# Mutating a nanobody against a glutaredoxin family protein

The target was a glutaredoxin family protein, or possibly one domain of it, from a Spirochaetota bacterium.

Target sequence: MIENITFTYRDGSHDAGNVTVYALSTCGHCKRALNFLDSNSVKYRFVYVDLLPSEEKNKLKDYLVQKSNMYVAFPFLVIDDNTFFTGFIEEEWRRMLKLEK

Starting nanobody, numbered sequentially: QVQLQESGGGLVQAGGSLRLSCAASGNIFGIYFMGWYRQAPGKEREFVAGIFFNGGTDYADSVKGRFTISRDNAKNTVYLQMNSLKPEDTAVYYCAVEAPTGDDFFDAEEYWGQGTQVTVSS

A model of the two together, with the target as the first chain:
Amino acid sequence: MIENITFTYRDGSHDAGNVTVYALSTCGHCKRALNFLDSNSVKYRFVYVDLLPSEEKNKLKDYLVQKSNMYVAFPFLVIDDNTFFTGFIEEEWRRMLKLEK
Amino acid sequence: QVQLQESGGGLVQAGGSLRLSCAASGNIFGIYFMGWYRQAPGKEREFVAGIFFNGGTDYADSVKGRFTISRDNAKNTVYLQMNSLKPEDTAVYYCAVEAPTGDDFFDAEEYWGQGTQVTVSS
Repeated sequence: MIENITFTYRDGSHDAGNVTVYALSTCGHCKRALNFLDSNSVKYRFVYVDLLPSEEKNKLKDYLVQKSNMYVAFPFLVIDDNTFFTGFIEEEWRRMLKLEK
Repeated sequence: QVQLQESGGGLVQAGGSLRLSCAASGNIFGIYFMGWYRQAPGKEREFVAGIFFNGGTDYADSVKGRFTISRDNAKNTVYLQMNSLKPEDTAVYYCAVEAPTGDDFFDAEEYWGQGTQVTVSS
């Protein structure tokens, strides 16, 4: 379960729900996704999964695959524990986060 | 486990076009993302364009409408068609892929090419 994971929280004026991003710390397109959220003032939380201890990483793997029923790759976007998207495609993220085109 | 071979760089006049290629070999199953970054002298490496295995594409604002990324799955090759080139596009262009080191992406790594020089003269 994810309750033991320490997330980094970013405040913002745009509240699109419970926005969570799972990312890799060495991944350029993950950083691009986080910069996109910051630039649009989106309120969100994130974690670099590659920096987690192995036990937490393994529990997170099982949780994300089971919950989403998807092929999980990064960045992985979750909104309100019921909307999932693999990868960063700006137009798709704008749509799901209800941001202006 | 993944080797990248870039080609297609060179010298071109402003307004011209180039097509970059990056062929992936080795353990290529599970490549989720293929993309291009560039680095000009004295600047940080910046994202240019990327393509995901589901066909989705993303572009930096500075290249939208001028550059097109595409993928040939039969050749495991990503292409960057660069049109209407400007002197500001002068940089070393790097291919990058994200691929798992095991059976899932939680142990994935980003693999980088050696870079190819693109020079756009005025």

Every structure and binding outcome here was predicted by computation, and none was measured.

## G30->L

Consider G30->L, in CDR1, where the glycine only grazed target Y71. Predicted binding stayed about the same. Leucine found no lasting contact, and the starting design remained the incumbent.

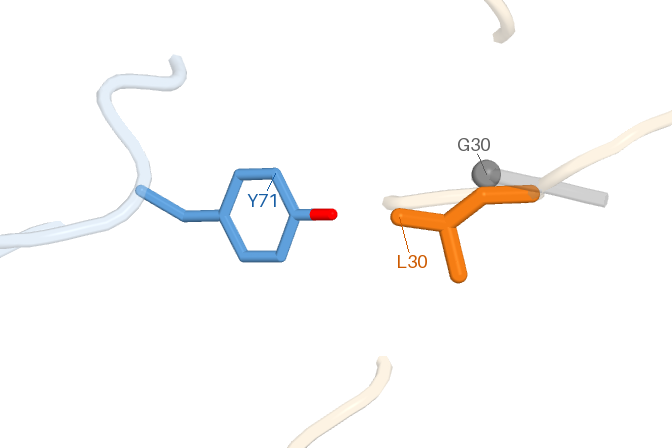
G30->L near target Y71, with the old side chain gray, the new one orange and target residues blue. Only one of the repeated predictions is pictured each time, with dashes for its possible hydrogen bonds; the description keeps to bonds found in a majority of the models.

## E110->Q

E110, in CDR3, hydrogen-bonded to the backbone of target G28. With E110->Q, the modelled complex seemed about as tightly bound, so the incumbent stayed. Glutamine merely brushed target T26 and G28, suggesting that the hydrogen bond had contributed little.

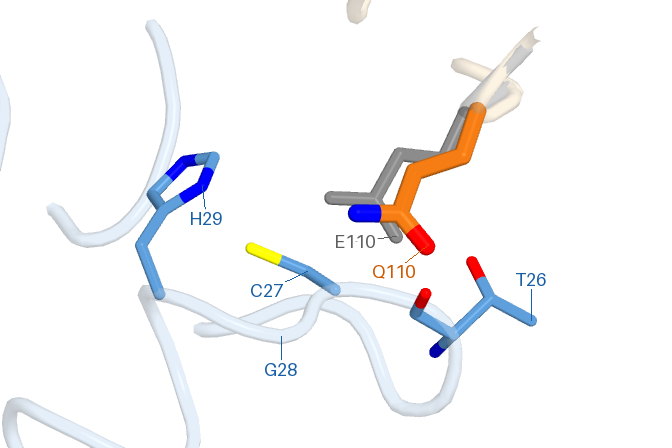
E110->Q with target T26, C27, G28 and H29.

## Y32->R and F53->I

Y32 in CDR1 rested on target A73, and F53 in CDR2 on target Y71. Under Y32->R and F53->I, predicted binding went up, making this candidate the incumbent.

The arginine reached target F74 as well as A73, isoleucine kept the Y71 contact, and binder F106 left target V72. Neither mutation could be credited alone.

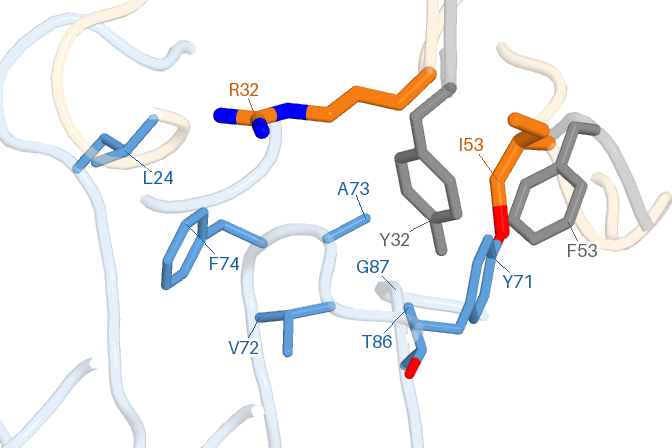
Y32->R and F53->I with target Y71, A73 and F74.

## F52->Y

F52, in CDR2, lay against target H29, G87 and F88. F52->Y rendered the binder more potent in the prediction and was carried forward.

Tyrosine kept that packing and hydrogen-bonded to the backbone of target F88, probably anchoring a ring that already fitted. Binder D58 also gained a hydrogen bond to the target's E90 backbone, while binder K64 and D104 formed salt bridges with target E91 and K57, respectively.

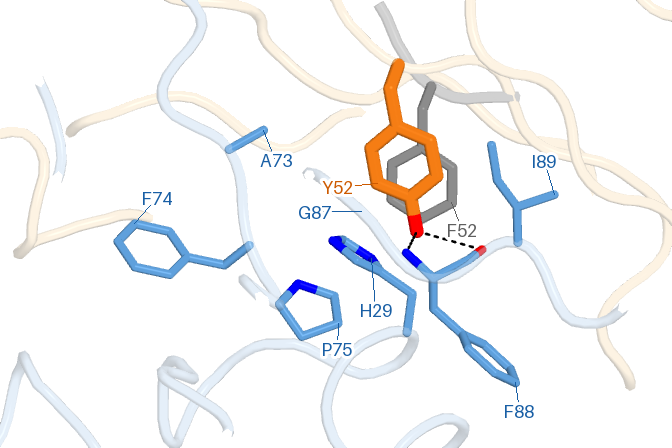
F52->Y with target H29, G87 and F88.

## R32->Q

The binder's R32 packed against target A73 and F74. Once R32->Q was in the sequence, predicted affinity was higher, giving a new incumbent.

Glutamine kept only A73. Binder N54 settled onto target T86, and binder D104 lost its bridge to target K57. A neutral side chain may have suited this largely nonpolar spot better than a charge.

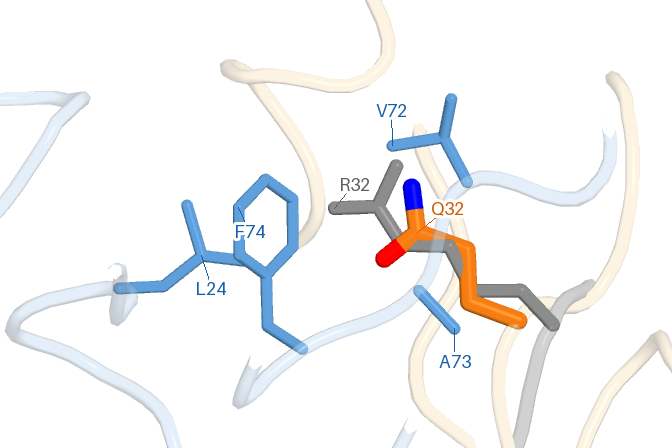
R32->Q with target V72, A73 and F74.

## F33->I and F105->D

Consider F33->I in CDR1 with F105->D in CDR3. F33 leaned on target H29, while F105 nestled among target K61, V65, V72 and F74. Predicted binding was far worse, and the incumbent stood.

No reliable bound structure emerged. A carboxylate would be costly to bury in F105's greasy site, though losing the ring at 33 could also have mattered.

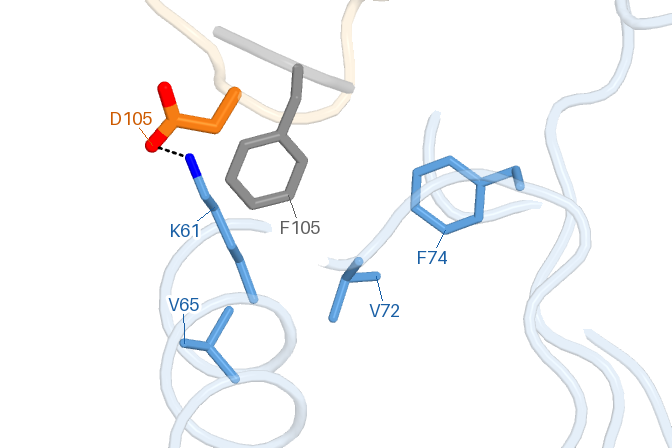
F105->D with target K61, V65, V72 and F74.

## N54->L, E98->G and F105->S

N54 in CDR2 touched target Y71 and T86, E98 in CDR3 touched target C27 and H29, and F105 sat in its hydrophobic site. With N54->L, E98->G and F105->S, the modelled complex seemed far more loosely bound, and the candidate was dropped.

The binder could not be placed with confidence. Glycine and serine probably left gaps, but their effects could not be separated from leucine's.

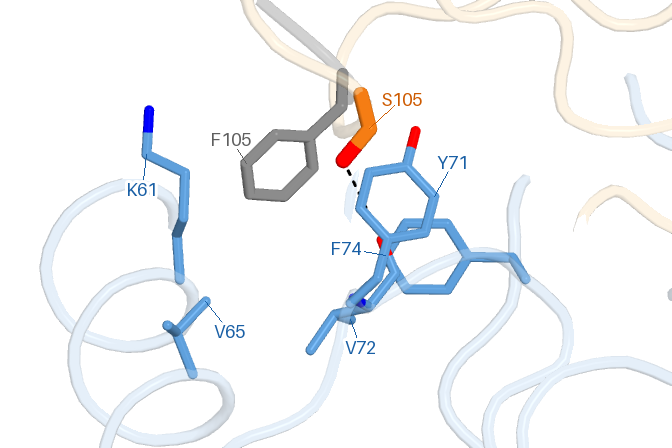
F105->S with target K61, V65, Y71, V72 and F74.

## E109->T

E109, in CDR3, made only glancing contact with target T26. After E109->T, predicted binding went down, so glutamate was retained. Threonine grazed the same residue, and the contacts did not explain the loss.

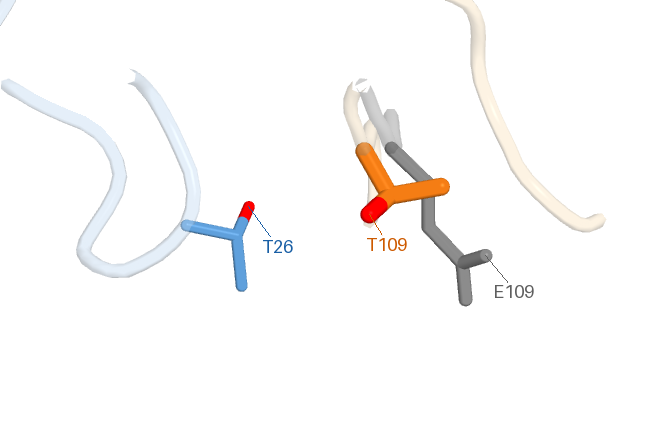
E109->T beside target T26.

## F106->L

F106, in CDR3, packed among target V49, K57, L60, K61, L64 and F74. F106->L rendered the binder neither more nor less potent in the prediction, and the incumbent stayed.

Leucine lost target L60 and L64 but held the rest. A smaller hydrophobic side chain apparently filled enough of the pocket.

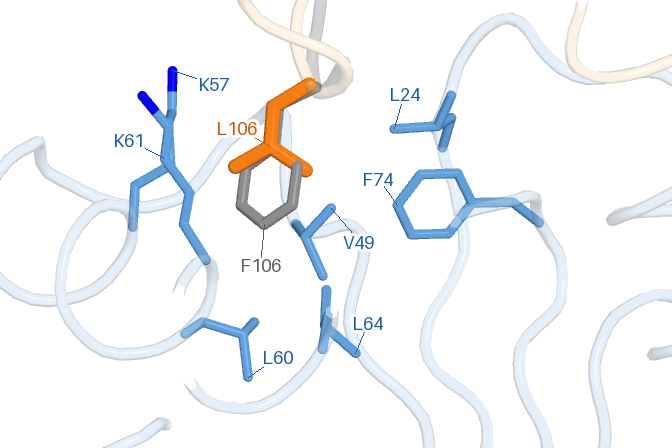
F106->L with target V49, K57, L60, K61, L64 and F74.

## Y52->K, T57->E and F105->V

Y52 packed against target H29, G87, F88 and I89 and bonded to the F88 backbone. T57, also in CDR2, skimmed target I89, and F105 occupied its usual site. Once Y52->K, T57->E and F105->V were in, predicted affinity was far lower, and the incumbent held.

There was no trustworthy pose to inspect. Removing both rings was a plausible cause, as was placing charges near target I89.

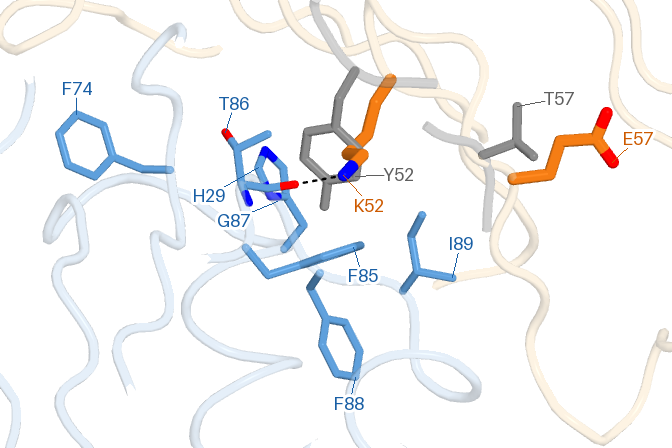
Y52->K and T57->E with target H29, G87, F88 and I89.

## F33->Y

Consider F33->Y, at the ring lying against target H29. It improved predicted binding and entered the incumbent.

Tyrosine preserved the packing, and binder A108 gained a backbone hydrogen bond to target T26. The hydroxyl showed no partner on the target, so its benefit may have been indirect.

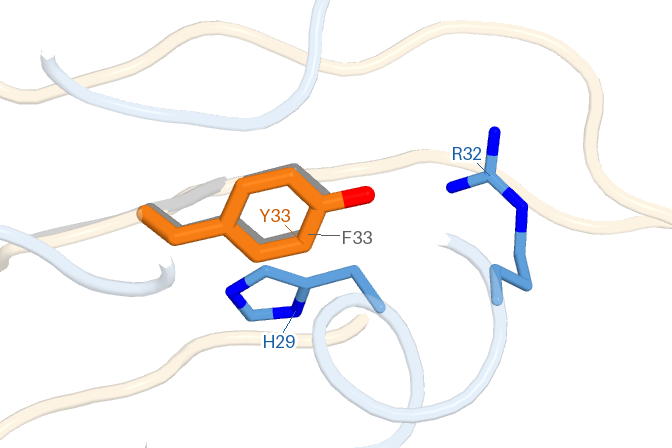
F33->Y with target H29 and R32.

## G30->R, T57->A and G102->T

G30 and CDR3's G102 had no persistent target contact, and T57 just reached target I89. With G30->R, T57->A and G102->T, the modelled complex seemed more tightly bound, and all three were kept.

The new residues were just as peripheral, but binder E98 gained a hydrogen bond to target H29. A subtle change in loop shape was possible, though no single mutation could be credited.

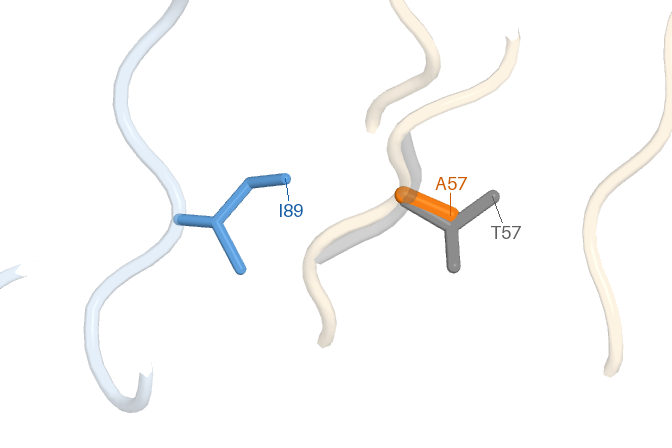
T57->A beside target I89.

## Y33->Q

Y33 supplied an aromatic face to target H29. Following Y33->Q, predicted binding fell sharply, so tyrosine stayed.

Glutamine touched target H29 and F74 and bonded to the F74 backbone, while binder Y52 bonded to H29. However, binder E98 lost both its packing and its hydrogen bond with H29. The new hydrogen bonds apparently could not replace a ring and the arrangement it supported.

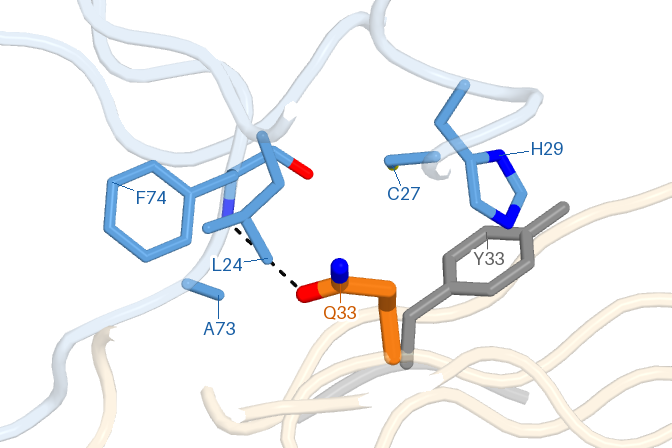
Y33->Q with target C27, H29 and F74.

## Q32->N

Q32 rested on target A73. Q32->N rendered the binder less potent in the prediction and was discarded.

Asparagine, one methylene shorter, scarcely reached target V72 and A73. Binder R30 bonded to the target's V72 backbone, but binder N54 left target T86. Since the amide was conserved, reach was the likely difference.

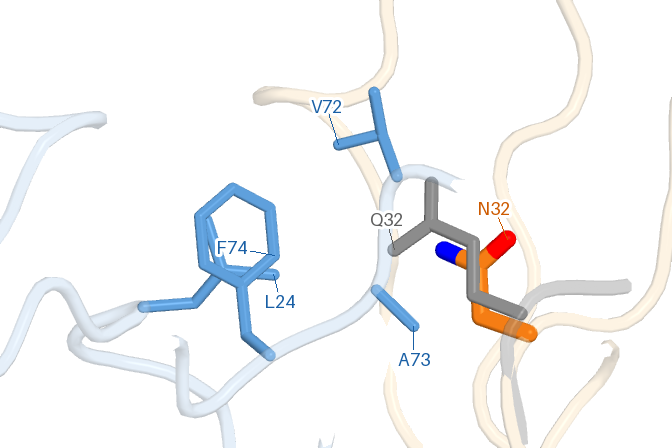
Q32->N with target V72, A73 and F74.

## G56->S and A108->R

G56 in CDR2 lightly touched target I89, as A108 in CDR3 did target L24 and T26. Once G56->S and A108->R were in, predicted affinity was much lower, leaving the incumbent in place.

Serine packed against target I89, and arginine against target L24 and F74. Binder Y52 gained contacts, but binder Q32 and N54 lost target A73 and T86, respectively. Added bulk may have shifted the loops, or the charge may have suited its nonpolar neighbors poorly.

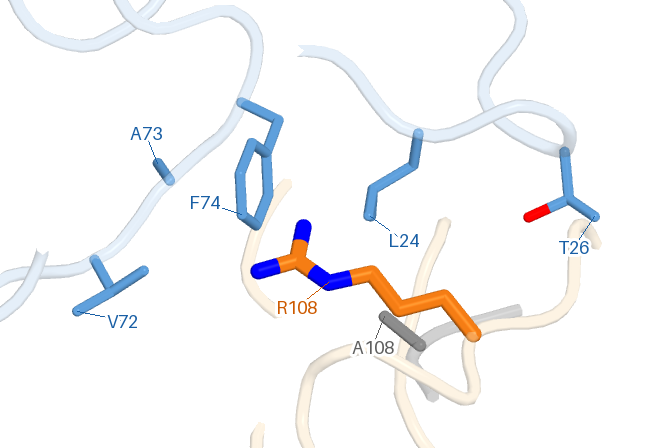
A108->R with target L24, T26 and F74.

## Y33->K and N54->Y

Consider Y33->K and N54->Y, replacing residues that packed against target H29 and against target Y71 and T86, respectively. Predicted binding worsened greatly, and neither was kept.

Y54 retained that packing and bonded to the target's T86 backbone. K33 still touched target H29 but came close to target R32, a like charge. Repulsion and the missing ring were plausible causes, although Y54 was never tested alone.

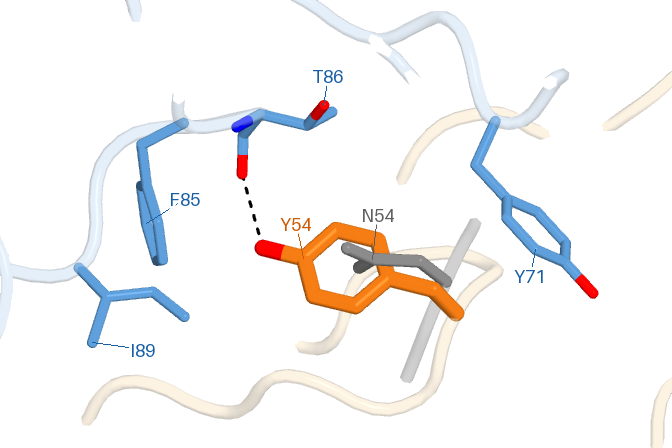
N54->Y with target Y71, T86 and I89.

## G56->P and F105->D

G56 bordered target I89, and F105 packed among target K61, V65, V72 and F74. With G56->P and F105->D, the modelled complex seemed far more loosely bound, and the incumbent survived.

Proline pressed against target I89, while aspartate abandoned the hydrophobic site to pack and hydrogen-bond with target Y71. Binder N54, E98 and F106 each lost some packing. The vacated site probably hurt, though proline could also have strained CDR2.

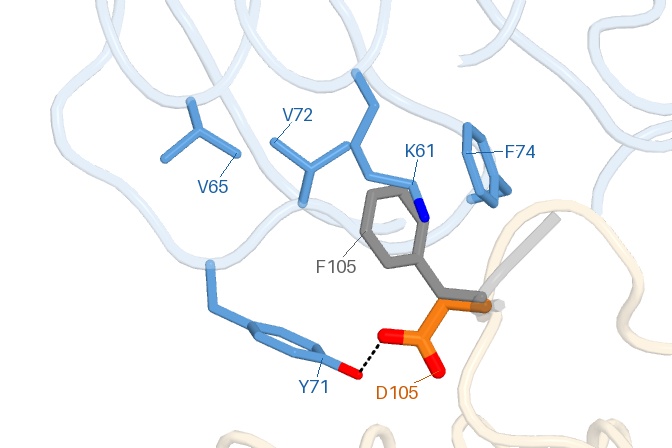
F105->D with target K61, V65, Y71, V72 and F74.

## The final design

The best design carried G30->R, Y32->Q, F33->Y, F52->Y, F53->I, T57->A and G102->T. It was predicted to bind far better than the start, with a confidently modelled interface.

Final sequence: QVQLQESGGGLVQAGGSLRLSCAASGNIFRIQYMGWYRQAPGKEREFVAGIYINGGADYADSVKGRFTISRDNAKNTVYLQMNSLKPEDTAVYYCAVEAPTTDDFFDAEEYWGQGTQVTVSS

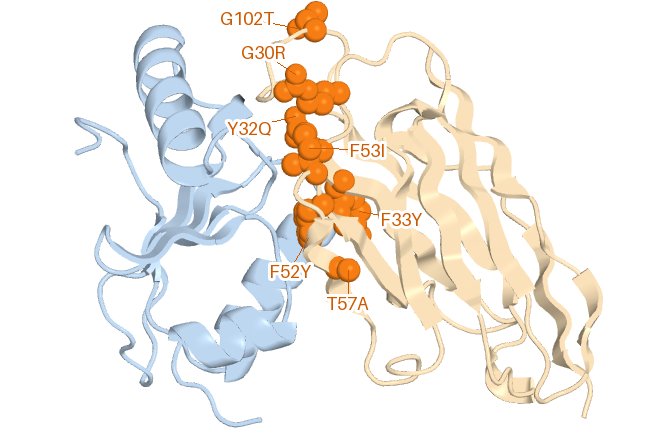
The final complex, with the target pale blue, the binder pale orange and side chains that differ from the start as orange spheres.

## What this target wants

The predictions favored aromatic rings around target H29, with tyrosine preferred at binder positions 33 and 52 and the latter bonding to the target's F88 backbone. Binder E98 added a hydrogen bond to H29. At binder position 32, glutamine's neutrality and reach appeared to suit target A73.

They also favored hydrophobic residues in CDR3 near target K61 and F74. Position 106 accepted leucine, whereas every candidate lacking F105 fared far worse, always alongside other mutations. Binder I53 and N54 covered target Y71, and binder D58 and D104 formed salt bridges with target R32 and K61, respectively, although those bridges were never tested by mutation.

The predictions argued against removing the ring at 33, shortening Q32 or replacing E109 with threonine. Less certainly, they disfavored positive charge near target R32 and extra bulk at binder positions 56 and 108. New contacts did not make up for disturbing the established packing.